Designing a minibinder against a bacterial YkuD domain-containing protein

How does a small helical protein get a grip on a surface made mostly of loops? Our target, a bacterial YkuD domain-containing protein, offers a site where aromatic rings and prolines lie among charges of both signs. Any polar group buried there has to give up its water, and the binder must offer something in return.

Here is the target: MALRKIELTVGGTEVGRAKTWSYPSDDGKHYSIPTYNLEVRGTDARRATVTKTFEVIRFGVHRKTPAESTRVVGLADHQRYVIRGWLPDYSVHSAASPEMGAWHVFDNYLIHDGPDDPHNEAYATAGCIEICGGPAGFDRFNDLLITLSGSMKTTRGEKLHELGRAGTMSITYLRAGRPPLVEWRG

And here is the starting binder, 66 residues long: MTEIQKIVLRALEELAEKYPYYRQALENNMQKVKYFDVEDLYNMIKDLYEDFEELEDVLEELKKEQ

The predicted pose of the binder on its target:
């Protein structure tokens, strides 16, 4: 039986702030970037609509080499992709205790674990979607996706793999104003 | 893994050893290689080539595969 459709929407309106640093070349400063809502929409087994929201980091602070200037990066324009895979052993190197895995959106863009507390925990990002939301936030995000998918596979890993290849999950980035580069004040 | 994926992975490993300052960023890319198709790999290497001219041969191999 085909998996149920899941619609992810990354909003363009700032809902909070996250602490970050210039990646991969750390310039010794922390920066403040906006966070956004990611809406997960699907249907449950009883065909009722389910909508849940997660706080995410959408933009990052990039410094390509020590000789380059620091700038904000990430996808600002309206665009839509079908999720094309699940990378089970991806690990965020800037995290002390990352929740494993990532969803492949397109090219080098992923959806993966973000900081539990974006105001106090500085993750490095180059424009991927990072799921915030406290301890186990990415695991809870993935558990919701599994539930909405209707997968009948046996293990969690098999369910995630199936969903990543099914072509039934999409992500829409709503247009956002590209945020200015802002140093963290504190 | 495909042969082109192996070529890309080897090149990234060599860069990470040569440029320890960039190791973390290069290792993040290495984690993706086995999941990426030729078009994804081409875009990854094209971006890295701007800083690492050593990737010229790999970029040319990826152009041939497309």
């Amino acid at each position: 039986m085909a998996l149920r459709k899941i619609e992810l929407t990354v909003g363009g309106t700032e809902v909070g702030r996250a602490k970050t640093w210039s990646y991969p070349s750390d310039d010794g400063k922390h920066y403040s970037i906006p966070t956004y809502n990611l809406e997960v929409r699907g249907t449950d087994a009883r065909r009722a609509t389910v909508t849940k929201t997660f706080e995410v980091i959408r933009f990052g602070v990039h410094r390509k080499t020590p000789a380059e200037s620091t700038r904000v990066v990430g996808l600002a324009d309206h665009q839509r992709y079908v999720i094309r895979g699940w990378l089970p052993d991806y690990s965020v190197h800037s995290a002390a205790s990352p929740e494993m895995g990532a969803w492949h959106v397109f090219d080098n863009y992923l959806i993966h674990d973000g900081p539990d507390d974006p105001h106090n925990e500085a993750y490095a990002t180059a424009g991927c979607i990072e799921i915030c939301g406290g301890p186990a936030g990415f695991d809870r995000f993935n558990d919701l996706l599994i539930t909405l998918s209707g997968s009948m596979k046996t293990t969690r890993g098999e369910k995630l793999h199936e969903l990543g290849r099914a072509g039934t999950m999409s992500i829409t980035y709503l247009r956002a104003g590209r945020p200015p580069l802002v140093e963290w004040r504190g | 893994m495909t042969e082109i994926q192996k070529i890309v992975l080897r090149a990234l490993e060599e860069l990470a050893e040569k440029y320890p300052y960039y190791r973390q960023a290069l290792e993040n890319n290495m984690q993706k290689v086995k999941y990426f198709d030729v078009e994804d790999l081409y875009n990854m290497i094209k971006d890295l080539y701007e800083d690492f001219e050593e990737l010229e041969d790999v970029l040319e191999e990826l152009k041939k595969e497309q």

The structures and binding effects, however plausible, are all predictions rather than measurements. Mutations always refer to the binder, and we compare each design with the current lead, initially this starting sequence.

We begin with Q31D/D37E/E50R, which computes as strongly negative for binding. In the lead, Q31 on helix 2 rests against target Y90 and hydrogen-bonds to target H93 and the S91 backbone. Binder D37, in a loop, pairs with target R84, and E50 on helix 3 pairs with target K64. The variant cannot be placed reliably, so we can only infer the cause: aspartate may be too short at 31, and arginine at 50 would face another positive charge.

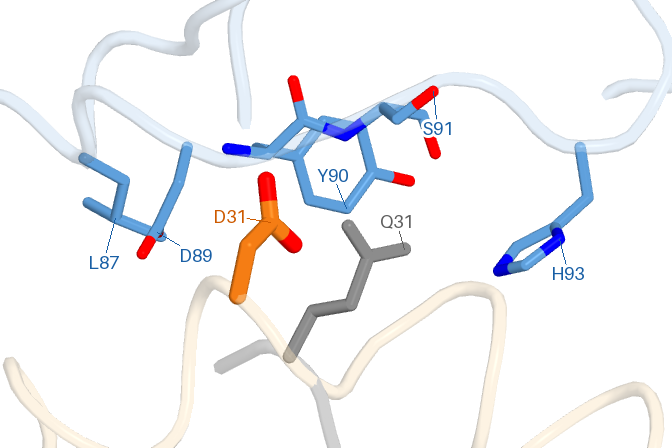
Binder Q31D, with the old side chain in gray, the new in orange, and target L87, D89, Y90, S91 and H93 in blue. Throughout, dashed lines are the polar contacts of just the one model drawn; the text goes by what most predictions agree on, which may be fewer bonds.

Next is E27K. According to the prediction, this variant binds about as well as the current lead. Glutamate and lysine both just graze target H93 from helix 2, which probably explains the indifference to charge. We keep the starting design.

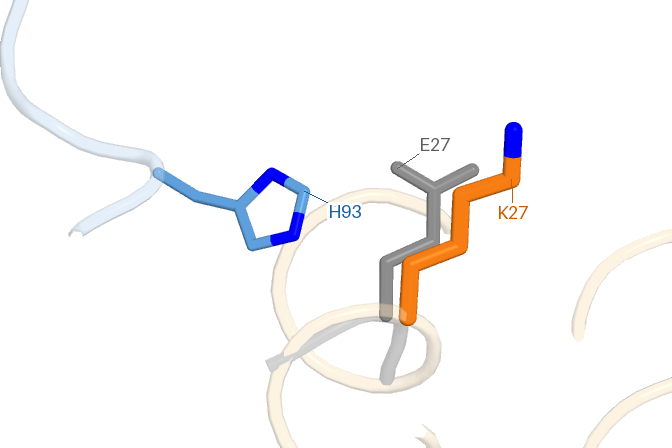
Binder E27K beside target H93.

Now take N28L/K32V, which is expected to weaken the complex. On helix 2, N28 lies against target H93, while K32 reaches among target L87, Y90, N108 and L110 and hydrogen-bonds to N108. The variant's placement is uncertain. A short, branched valine plausibly leaves that space underfilled, although leucine at 28 could share the blame.

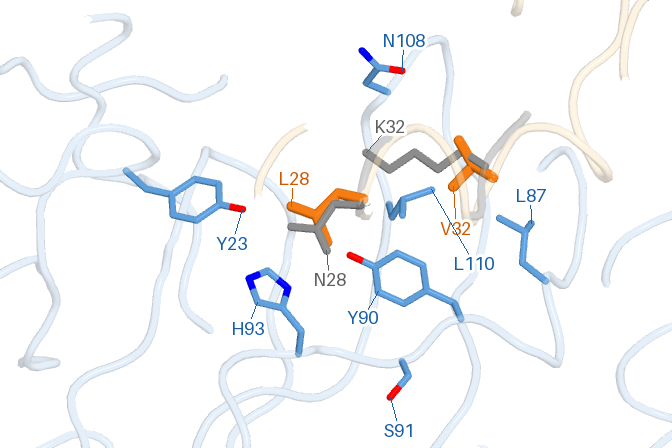
Binder N28L/K32V with target Y23, L87, Y90, H93, N108 and L110.

For Y22F, the computed effect on binding is strongly negative. Binder Y22, on helix 2, leans on target T65, and phenylalanine removes only its hydroxyl. Yet no dependable bound arrangement emerges. The lead shows no hydrogen bond from that hydroxyl to the target, so the contacts don't explain this result.

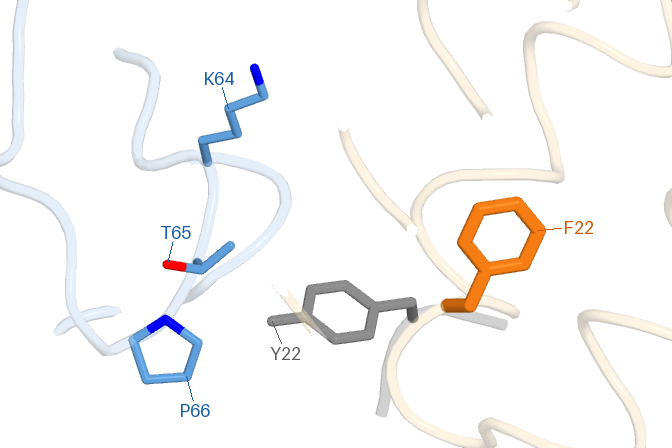
Binder Y22F near target K64, T65 and P66.

What about Q24Y/Q31A? The prediction has it binding far worse than the current lead. Both helix 2 glutamines hydrogen-bond to target H93, with Q24 reaching its backbone. We have no trustworthy structure for the variant, but alanine cannot make glutamine's side-chain bonds, and tyrosine may be too bulky at 24.

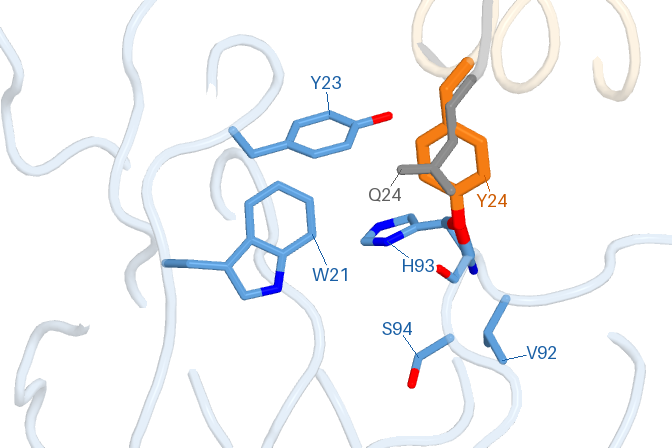
Binder Q24Y with target W21, Y23, V92, H93 and S94.

Then comes N29L/K32W/M44V, expected to weaken the complex greatly. Binder N29 and K32 both hydrogen-bond to target N108, which M44 on helix 3 only brushes. The new contacts are unresolved. Losing those polar partners may be costly, or the rigid tryptophan ring may not fit where a flexible lysine does.

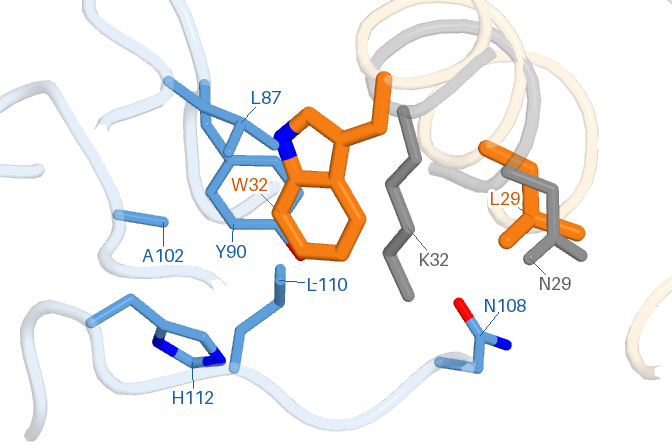
Binder N29L/K32W with target L87, Y90, N108 and L110.

We turn to Y21F/N28D/D51V, which computes as positive for binding. On helix 2, F21 gives up the tyrosine's hydrogen bond to target S25 but stays against S25 and P66. Where binder N28 simply touched target H93, D28 hydrogen-bonds to both H93 and Y23, a natural role for a carboxylate facing donors. On helix 3, V51 trades a salt bridge with target K64 for nonpolar contact with K64 and T65. Binder Y22 also picks up target P24. The new hydrogen bonds are an attractive explanation, but we cannot separate the mutations. All three carry forward as the current lead.

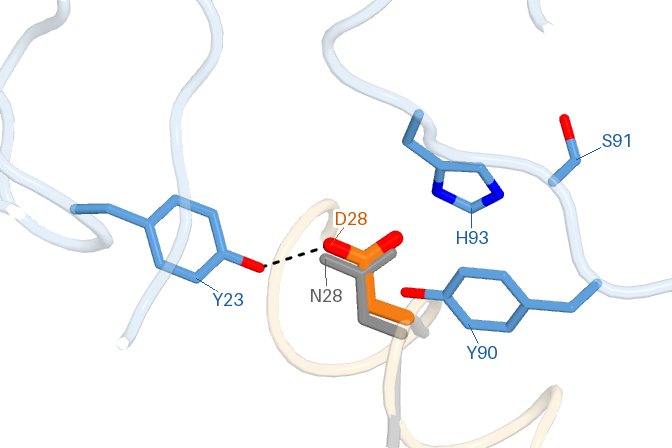
Binder N28D with target Y23, Y90, S91 and H93.

On that background, Q31L/K34N is predicted to bind far worse. In the lead's helix 2, Q31 sits against target Y90 and S91 and bonds to the S91 backbone, while K34 forms a salt bridge with target D89. The variant finds no convincing position. Leucine has no polar tip and asparagine no charge, so either loss could be responsible.

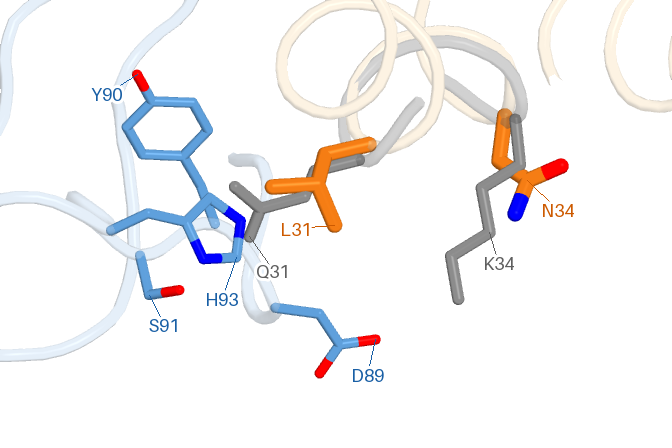
Binder Q31L/K34N with target D89, Y90, S91 and H93.

Consider D47R, which is expected to strengthen the complex. The aspartate on helix 3 has no lasting contact with the target, whereas arginine forms a salt bridge with target D107. Its length and positive charge seem to suit that acidic loop residue, even though binder N43 loses its hydrogen bond to D107 and binder K32 loses touch with target L87. Here a single mutation earns the credit, and it joins the current lead.

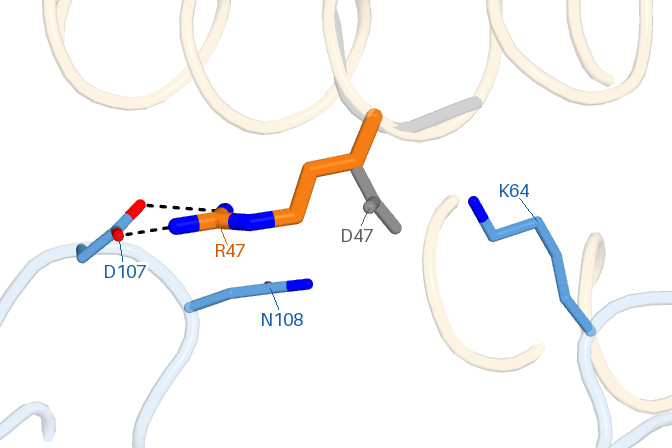
Binder D47R with target K64, D107 and N108.

Next, Q24I/K32M: against the current lead, the computed effect on binding is positive. Binder I24 stays against target H93 without the backbone hydrogen bond. Binder M32 gives up lysine's bond to target N108, still touches Y90, N108 and L110, and regains L87. Methionine plausibly offers similar reach and flexibility without the cost of burying a charge. Elsewhere, binder F21 gains target P24, R63 and T65, while binder F36, N43 and V51 lose target N108, D107 and T65, respectively. We carry both mutations forward without knowing their separate shares.

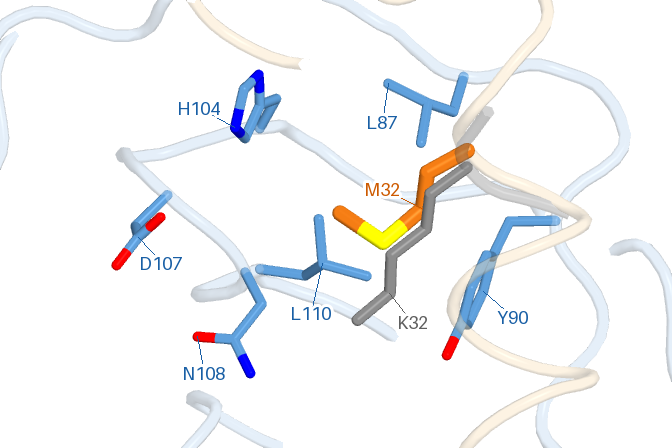
Binder K32M with target L87, Y90, N108 and L110.

The E27K/V51D/E53P variant, according to the prediction, binds much like the current lead. Binder positions 27 and 53, the latter on helix 4, make no steady target contact before or after. Binder D51 touches target K64, as valine does, and adds a backbone hydrogen bond to it. Binder F21 loses target P24, S25 and R63, while binder Y22 and I24 pick up P24. These shifts may offset each other, and the lead stays.

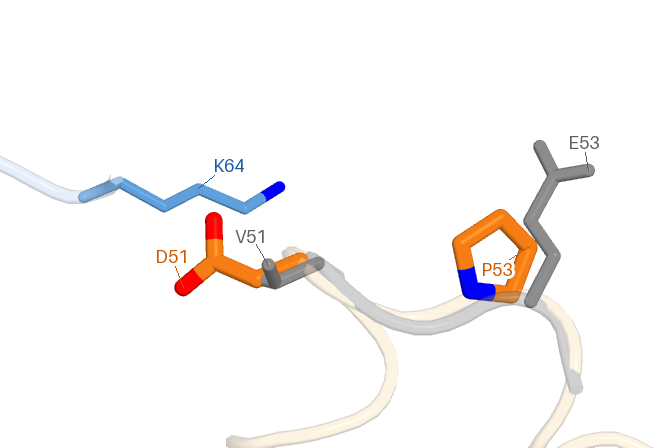
Binder V51D/E53P with target K64.

Now A25E/E50K, which is expected to weaken the complex severely. The small A25 on helix 2 tucks against target Y23 and P24, and binder E50 pairs with target K64. Without a reliable model of the variant, we have two suspects: a larger, charged group in alanine's place, and a lysine facing another lysine.

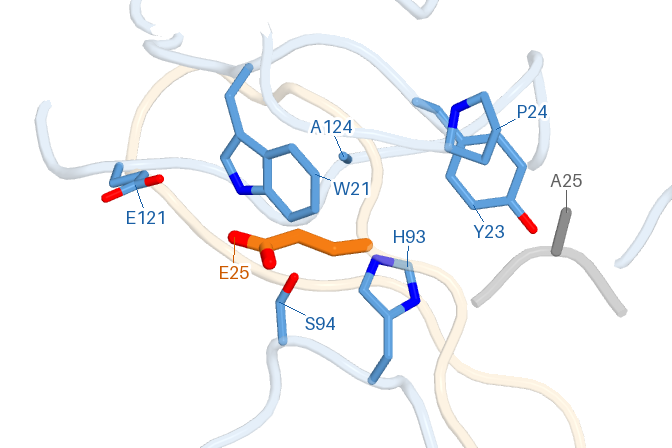
Binder A25E with target W21, Y23, P24, H93 and E121.

For F21S/Q31S, the computed outcome is strongly negative for binding. Binder F21 spreads across target P24, S25, R63, T65 and P66, and serine holds on to none of them. Binder S31 loses the bond to the target's S91 backbone and only skims Y90. Binder Y22 also loses its hydrogen bond to the target's K64 backbone, and binder M32 parts from target N108. Both serines appear too small for the job.

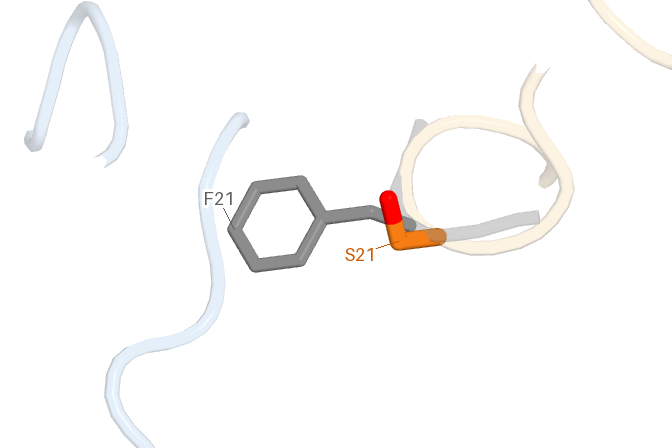
Close-up of binder F21S.

With E50T, the prediction is weaker binding than the current lead. The glutamate's salt bridge to target K64 disappears, and the short, neutral threonine finds no replacement. This mutation stands alone, so it suggests that the charge pair matters, consistent with the earlier designs containing E50R and E50K.

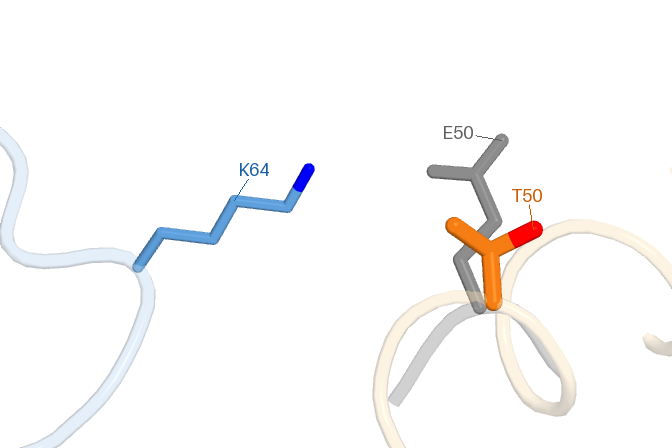
Binder E50T with target K64.

Now consider E60K, expected to leave the complex essentially unchanged. Neither side chain engages the target from this position on helix 4. Binder N43 recovers its contact and hydrogen bond with target D107, with no evident benefit, and the mutation is not kept.

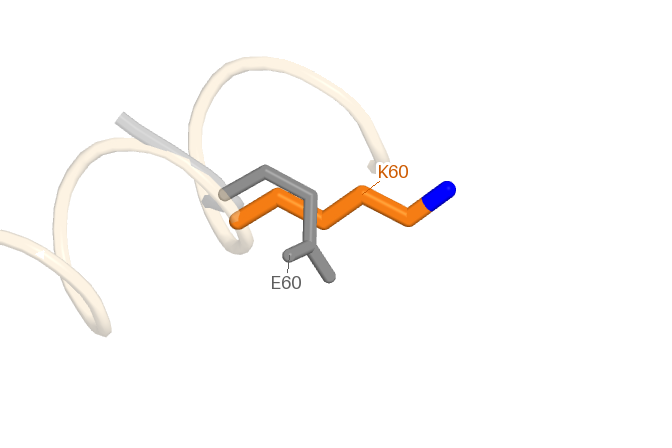
Close-up of binder E60K.

The best design overall therefore carries Y21F/Q24I/N28D/K32M/D47R/D51V, and it is predicted to bind far better than the start.

Its sequence is: MTEIQKIVLRALEELAEKYPFYRIALEDNMQMVKYFDVEDLYNMIKRLYEVFEELEDVLEELKKEQ

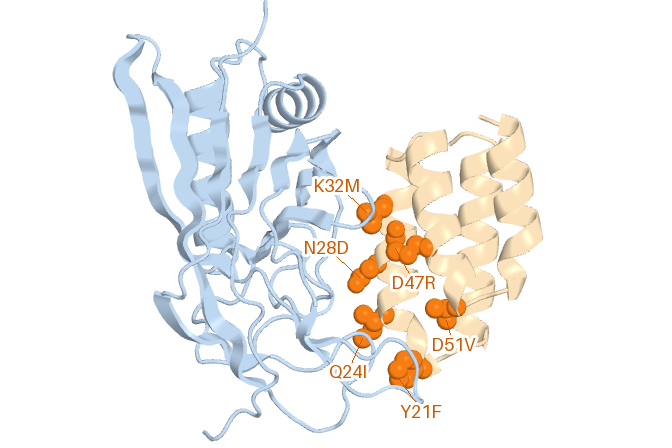
The final complex, with the target in pale blue, the binder in pale orange, and side chains that differ from the start as orange spheres.

So what does this target want? Along binder helix 2, the predictions favor an aromatic ring at 21 against target P24 and P66, tyrosine at 22, and a flexible, nonpolar methionine at 32 among target L87, Y90 and L110. Around target Y23 and H93, they favor isoleucine at 24, a small residue at 25 and a hydrogen-bond acceptor at 28, with glutamine at 31 reaching the target's S91 backbone. Most of these preferences are inferred from combined mutations.

On helix 3, single mutations support complementary charges: arginine at 47 for target D107, and glutamate at 50 for target K64. The modelled interface also keeps binder K34 and Y35 on target D89, F36 on target H104, and D40 on target R84, though none is tested alone. Binder positions 27 and 60 tolerate charge reversal. The predictions argue against removing the hydroxyl at 22 or the negative charge at 50 and, more tentatively, against shrinking 21, enlarging 25, replacing glutamine at 31, or putting valine or tryptophan at 32.